Researcher: The target is a winged helix-turn-helix domain-containing protein from Chloroflexia: MARARAFDDEHQPASIAAATQSQTRWTDDEDAVLIERHDAHAYVLARELRRTLYSVRHRRDRLRRRGLLP

The starting binder is a nanobody, numbered sequentially along its chain: QVQLVESGGGLVQAGGSLRLSCTASGRTSSIAASAWFRQAPGKEREFLATVNWANGRTYYMDSVKGRFTISRDKGKNTVYLQMDSLKPEDTAVYYCTARLVDSPIKIYWGQGTQVTVSS

Predicted complex (target, then binder):
């Protein structure tokens, strides 16, 4: 079965097509969603926020490095 | 949809305790999760803890684990933050949040309550 990276590579094209704000800066509200729902699958969050899958994973990594996300 | 009102903030000596309350009104039966954040002047907003309303599961950031306890009382539509062993570094405005089951990306925020811990 696909691993997390393989899943991401397979589904990134669809997440790009659905992302309507992939180039806009992240807001505090969006960051709060990522933090509160830290255990949600990144693809689900990407579709709900209309951001790319990789953008969501990258933002979560930045928040985690800053101690704002588990 | 929901309105949140925090209370219980104030001035306390280091080593002391405070209990914050956050009472929800409006579509409270739809609340999926609540959380506490804080923000000190000049710093980024910091997540502290979350509680799932259905099953009561909690999660804490390492910075407050063991000192702070989040809980909810569904009958009173209230989320609590018990803060023990307070330090001056805990001085901040504390905010509660709620997320509803049918609005997965909308976070409702309270107005905040000031907590000041003197040394």
């Amino acid at each position: 079965m696909a691993r997390a990276r393989a899943f991401d590579d397979e589904h990134q094209p669809a997440s790009i097509a659905a992302a309507t704000q992939s180039q806009t800066r992240w807001t505090d509200d969006e960051d709060a969603v990522l933090i509160e729902r830290h255990d949600a699958h990144a693809y689900v969050l990407a579709r709900e926020l209309r951001r790319t899958l990789y953008s969501v994973r990258h933002r979560r990594d930045r928040l985690r490095r800053r101690g704002l996300l588990p | 949809q929901v309105q949140l009102v925090e209370s219980g903030g104030g001035l306390v000596q280091a080593g002391g305790s405070l209990r914050l309350s956050c009472t929800a009104s409006g579509r409270t039966s739809s609340i999926a999760a609540s959380a506490w954040f804080r923000q000190a002047p000049g710093k980024e907003r910091e997540f502290l803890a979350t509680v799932n309303w259905a099953n009561g599961r909690t999660y804490y950031m390492d910075s407050v684990k063991g000192r702070f306890t989040i809980s909810r009382d569904k009958g009173k539509n209230t989320v609590y933050l018990q803060m023990d062993s307070l330090k001056p570094e805990d001085t901040a405005v504390y905010y509660c949040t709620a997320r509803l089951v049918d609005s997965p990306i909308k976070i409702y925020w309270g107005q905040g309550t000031q907590v000041t811990v003197s040394s």

How does it sit on the target?

Modeller: The models find no dependable placement for it. All structures and binding effects here come from assessing computer-generated interfaces, not from measurement.

Researcher: The first trial changes the binder's isoleucine 105 to leucine, in CDR3, with no established contacts to go on. Is the variant predicted to lose affinity?

Modeller: Yes, predicted affinity falls. It still has no settled pose, so contacts can't explain the loss.

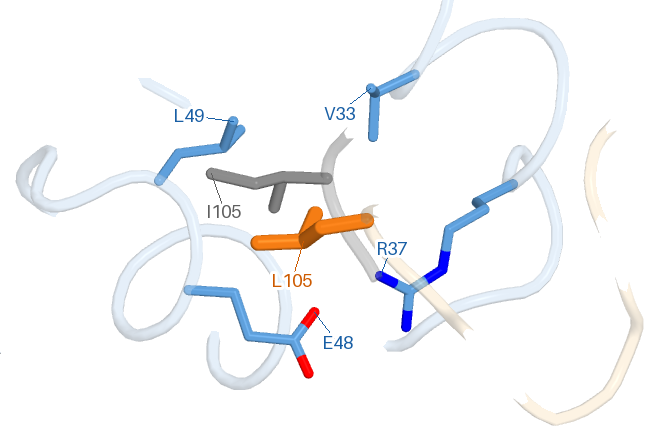
Isoleucine 105 to leucine near target Val33, Arg37, Glu48 and Leu49, with the old side chain gray, the new one orange and target residues blue. These views use one predicted model apiece and draw its polar contacts as dashes; the description keeps to bonds found in a majority of the models.

Researcher: Threonine 50, in CDR2, also has no defined contacts. Does predicted binding get worse or better with threonine 50 to histidine?

Modeller: Far better, most likely. A pose emerges in which His50 rests against target Glu36 and hydrogen-bonds to its side chain and backbone. The longer, polar histidine plausibly supplies an anchor that threonine cannot. This variant becomes the parent sequence, the best so far, on which further substitutions are made.

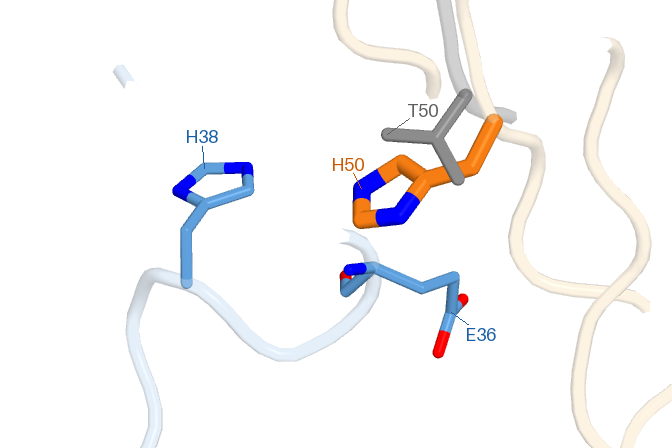
Threonine 50 to histidine, with target Glu36 and His38.

Researcher: In CDR3, the binder's Arg99 forms a salt bridge with target Glu36 and lies against Arg37, despite their like charges. Tell me whether arginine 99 to aspartate affects binding.

Modeller: It seems to: predicted binding weakens greatly, and the pose becomes uncertain. Aspartate might suit Arg37, but it removes the salt bridge and brings negative charge toward Glu36, which probably matters more.

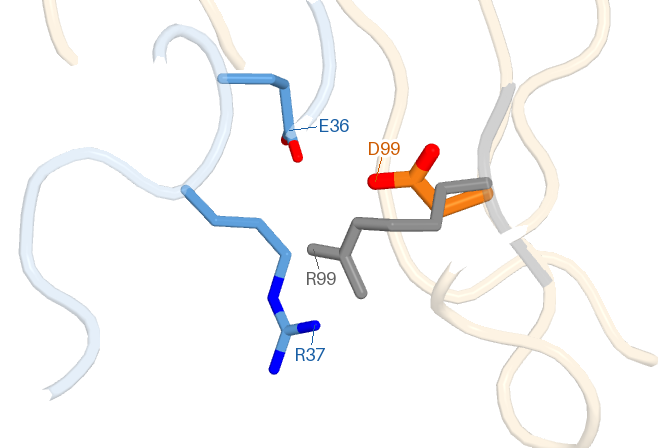
Arginine 99 to aspartate, overlaid on the parent's pose, with target Glu36 and Arg37.

Researcher: Pro104, also in CDR3, touches target Glu48 and hydrogen-bonds through its backbone to Arg37. Report the expected outcome of proline 104 to aspartate.

Modeller: Likely much impaired relative to the parent sequence, with no reliable pose. Proline's ring may hold the loop in shape for that bond, whereas aspartate would loosen it and could repel Glu48.

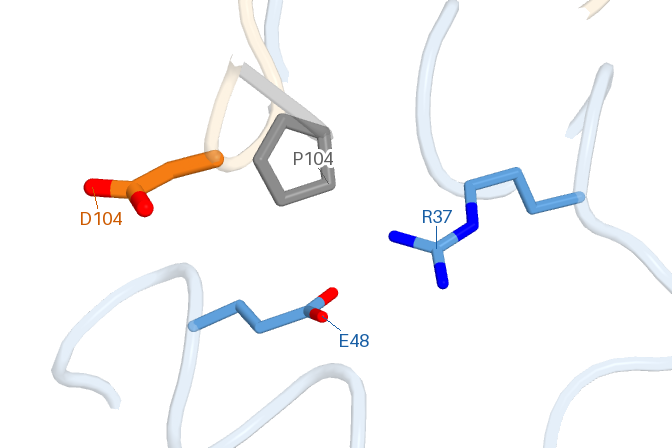
Proline 104 to aspartate, overlaid on the parent's pose, with target Arg37 and Glu48.

Researcher: The binder's Ala35, in CDR1, only grazes target Glu36. Quick check on alanine 35 to leucine: gain, loss, or wash?

Modeller: A predicted loss. Leu35 does pack against target Ile35 and Glu36, and new contacts appear elsewhere, including a salt bridge from binder Arg45 to target Asp28. But His50 loses both hydrogen bonds to Glu36, and binder Glu44 leaves target Leu68. The added bulk seems to shift the interface at the expense of its polar anchor.

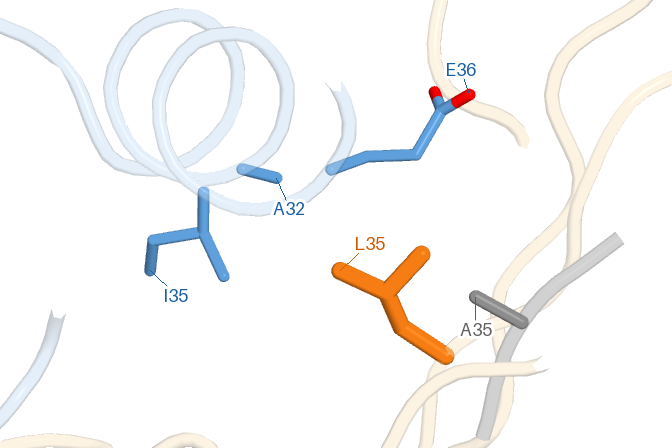
Alanine 35 to leucine, with target Ala32, Ile35 and Glu36.

Researcher: Tyr59, in CDR2, lies against target His38 and Pro70. Does the tyrosine 59 to glycine variant lose affinity?

Modeller: Yes, a large loss is predicted. Glycine keeps no steady contact, Pro104 loses its bond to Arg37, and binder Trp109 comes off target Ala32. The aromatic ring apparently steadies more than its immediate surroundings.

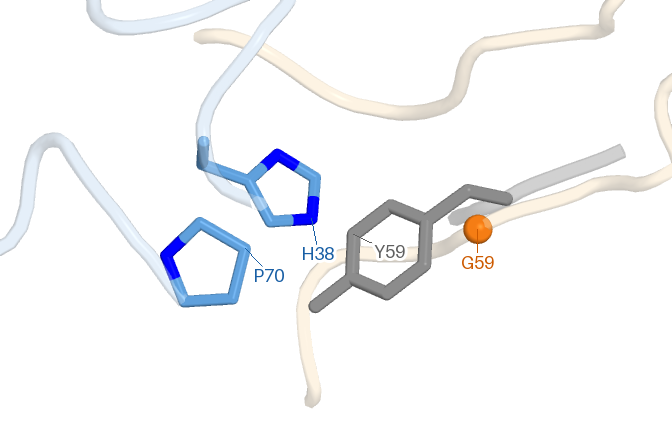
Tyrosine 59 to glycine, with target His38 and Pro70.

Researcher: Ile107, in CDR3, sits on Ala32 and Val33 of a target helix. Is binding worse or better with isoleucine 107 to alanine?

Modeller: Much worse in the predictions, which no longer settle on a pose. A lone methyl group is probably too short to cover that hydrophobic patch.

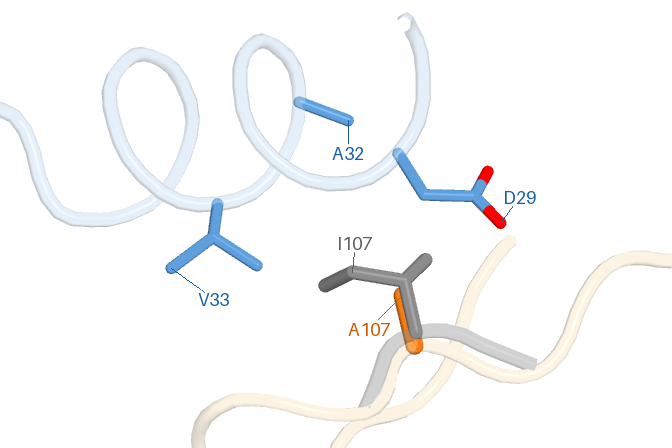
Isoleucine 107 to alanine, overlaid on the parent's pose, with target Asp29, Ala32 and Val33.

Researcher: The binder's Ala33, in CDR1, just brushes target Glu36. Tell me whether alanine 33 to leucine affects binding.

Modeller: It appears to: modelled binding weakens sharply, and the placement becomes unclear. Leucine may crowd the charged glutamate while offering it no polar partner.

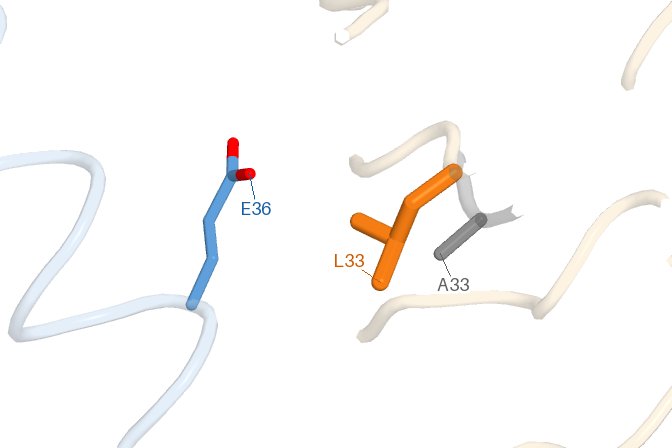
Alanine 33 to leucine, with target Glu36.

Researcher: Back to Ile107, which covers target Ala32 and Val33. What is the expected outcome of isoleucine 107 to valine?

Modeller: Likely severely impaired, without a dependable pose. Valine is just one carbon smaller, so together with alanine it suggests that hydrophobic character is insufficient without reach.

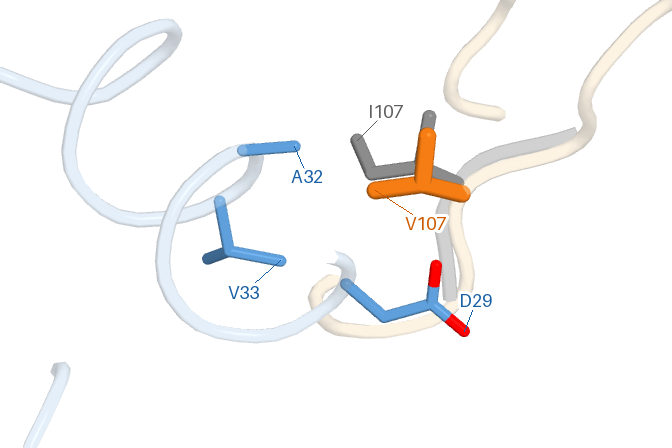
Isoleucine 107 to valine, with target Asp29, Ala32 and Val33.

Researcher: Arg99 pairs with target Glu36 and leans on Arg37. Arginine 99 to tyrosine: gain, loss, or wash?

Modeller: A large predicted loss, with the pose unresolved. Tyrosine offers bulk and a hydroxyl but cannot form a salt bridge, which again points to the positive charge.

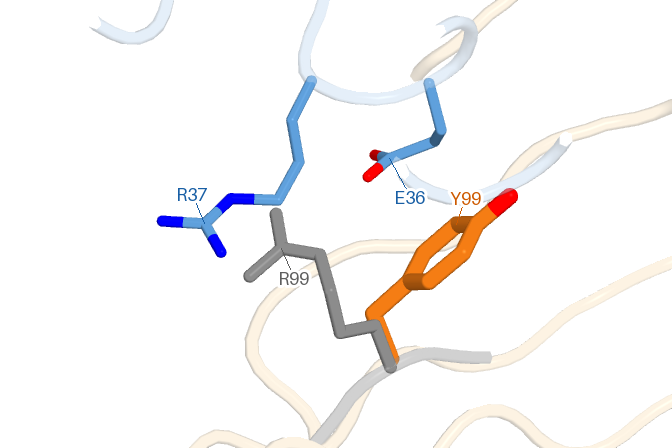
Arginine 99 to tyrosine, overlaid on the parent's pose, with target Glu36 and Arg37.

Researcher: The binder's Ala35 makes only glancing contact with Glu36. Does the alanine 35 to arginine variant lose affinity?

Modeller: Yes, predicted affinity drops steeply, and no clear pose remains. Opposite charge might seem attractive beside Glu36, but both larger residues tried here fare worse than alanine, suggesting there is little room.

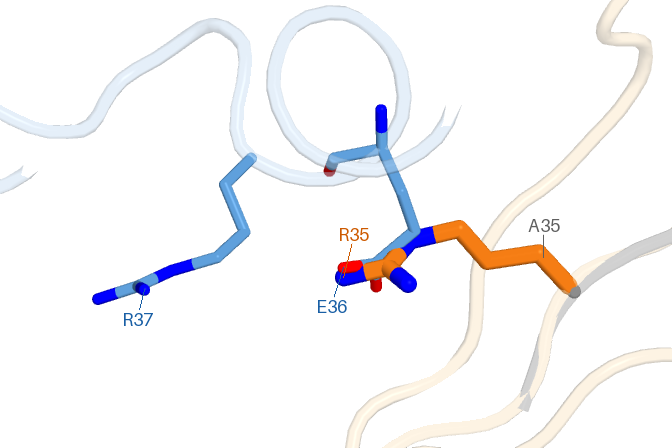
Alanine 35 to arginine, overlaid on the parent's pose, with target Glu36 and Arg37.

Researcher: Tyr59 spans target His38 and Pro70. Does binding get worse or better with tyrosine 59 to lysine?

Modeller: Far worse, the models suggest. Lysine reaches His38 but not Pro70. Binder Phe37 picks up target Ile35, and Met61 picks up Gly67 and Leu68, yet His50 loses its bond to the Glu36 backbone and Glu44 leaves Leu68. A thin, flexible chain seems a poor replacement for a broad ring.

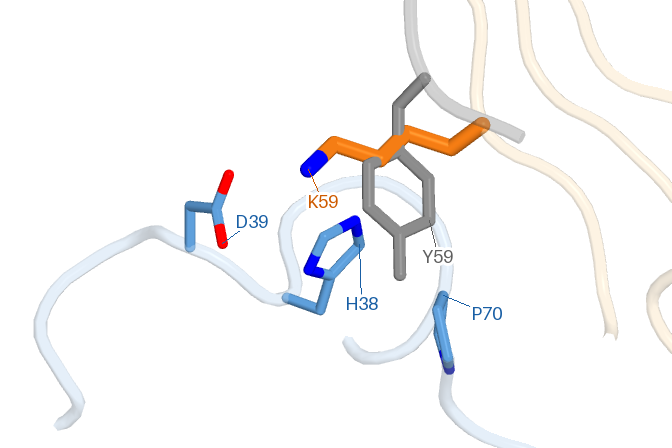
Tyrosine 59 to lysine, with target His38, Asp39 and Pro70.

Researcher: The parent sequence still has Arg99 bridging to Glu36 beside Arg37. Tell me whether arginine 99 to proline affects binding.

Modeller: It seems to: computed binding is much weaker, with no trustworthy pose. Proline may distort the loop, but the simplest reading is that it, like aspartate and tyrosine, forfeits the salt bridge.

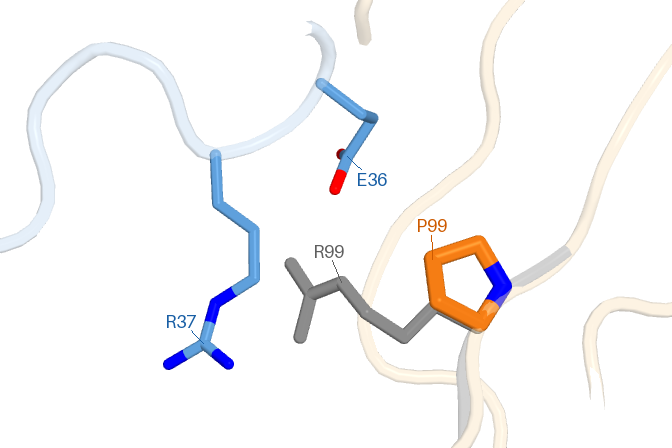
Arginine 99 to proline, overlaid on the parent's pose, with target Glu36 and Arg37.

Researcher: Ile107 still rests on target Ala32 and Val33. Report the expected outcome of isoleucine 107 to leucine.

Modeller: Likely improved. Leu107 keeps both contacts and also reaches Glu36. It has isoleucine's size but branches farther from the backbone, which probably fits its bulk better along the helix. This substitution joins His50 in the parent sequence.

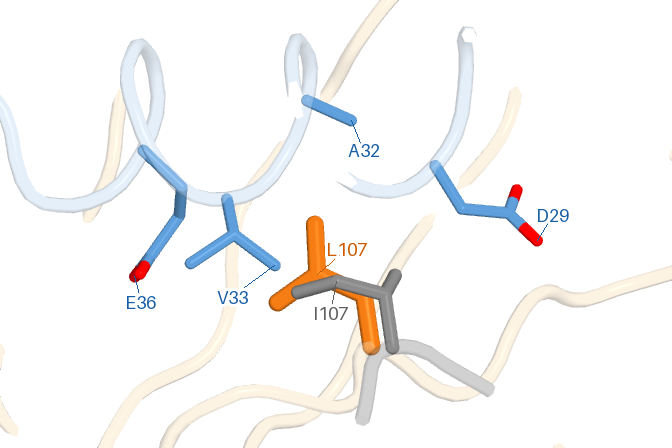
Isoleucine 107 to leucine, with target Asp29, Ala32, Val33 and Glu36.

Researcher: The binder's Ala33 hardly reaches target Glu36. Alanine 33 to arginine: gain, loss, or wash?

Modeller: A predicted gain. Arg33 forms salt bridges with Glu36 and Asp39 and hydrogen-bonds to the Glu36 backbone. His50 trades its own bond to that backbone for one to His38, and Arg99 now packs against Glu36, while binder Phe37 and Phe47 lose contact with target Ala32 and His38, respectively. Unlike leucine, arginine brings a charge that complements both acids, which likely outweighs those losses. It is carried into the parent sequence.

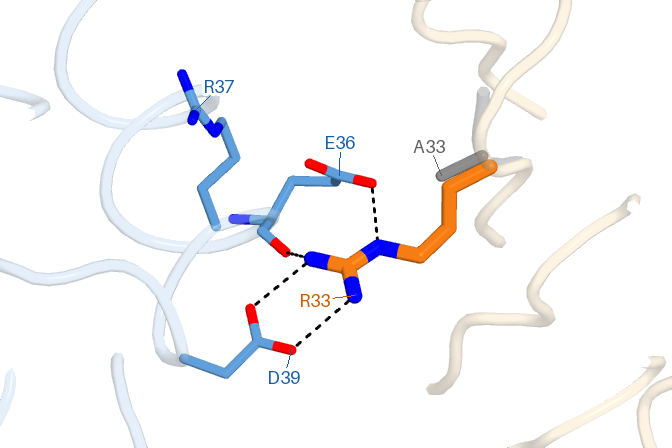
Alanine 33 to arginine, with target Glu36, Arg37 and Asp39.

Researcher: Lys106, in CDR3, skims target Val33. Does the lysine 106 to serine variant lose affinity?

Modeller: No, predicted affinity is about the same. Serine touches Val33 just as lightly, so this side chain probably contributes little. The parent sequence keeps lysine.

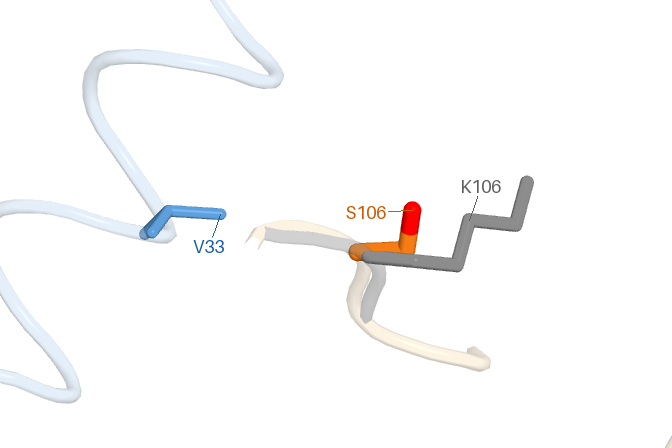
Lysine 106 to serine, with target Val33.

Researcher: The binder's Arg33 engages target Glu36 and Asp39. Is binding worse or better with arginine 33 to serine?

Modeller: Predicted to be far worse. Serine hydrogen-bonds to Glu36, but both salt bridges go. His50 switches from His38 back to Glu36, Glu44 leaves Leu68, and Arg45 loses its bond to the Asp28 backbone. A short, neutral side chain apparently cannot replace a long, charged one here.

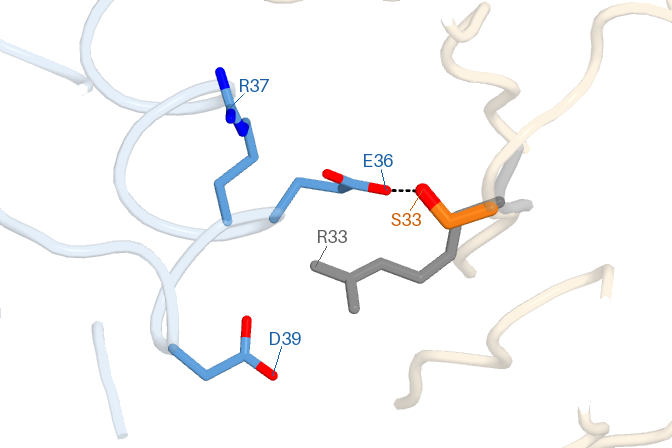
Arginine 33 to serine, with target Glu36, Arg37 and Asp39.

Researcher: Which design comes out best overall?

Modeller: The one combining threonine 50 to histidine, isoleucine 107 to leucine and alanine 33 to arginine. It has a confidently modelled interface and is predicted to bind far better than the start.

Its sequence is: QVQLVESGGGLVQAGGSLRLSCTASGRTSSIARSAWFRQAPGKEREFLAHVNWANGRTYYMDSVKGRFTISRDKGKNTVYLQMDSLKPEDTAVYYCTARLVDSPIKLYWGQGTQVTVSS

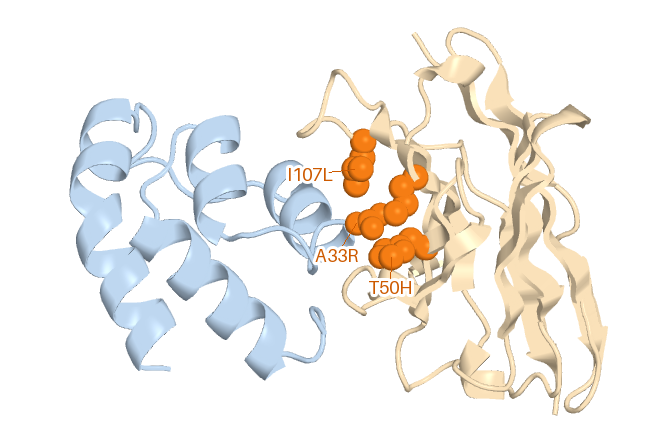
The final complex, with the target pale blue, the binder pale orange and side chains that differ from the start as orange spheres.

Researcher: What does this target want from a binder?

Modeller: The predictions favor positive charge around target Glu36, supplied by arginines at binder positions 33 and 99, with Arg33 also reaching Asp39. They favor histidine at 50 for hydrogen bonding, finally to His38, and tyrosine at 59 across His38 and Pro70.

In CDR3, they favor leucine at 107 over target Ala32 and Val33, and proline at 104 beside Arg37 and Glu48. Ile105 packs against Val33, Glu48 and Leu49, though its only substitution came before a pose emerged.

Framework residues complete the modelled interface, but none is varied in these trials. Glu44 pairs with target Arg66, Arg45 bonds to the Asp28 backbone, and Phe47, Met61 and Trp109 rest on Ile35, Pro70 and Ala32, respectively.

Binder position 106 tolerates serine. The predictions argue against enlarging Ala35, shortening 107, putting aspartate at 104, removing the ring at 59, or giving up either arginine facing Glu36.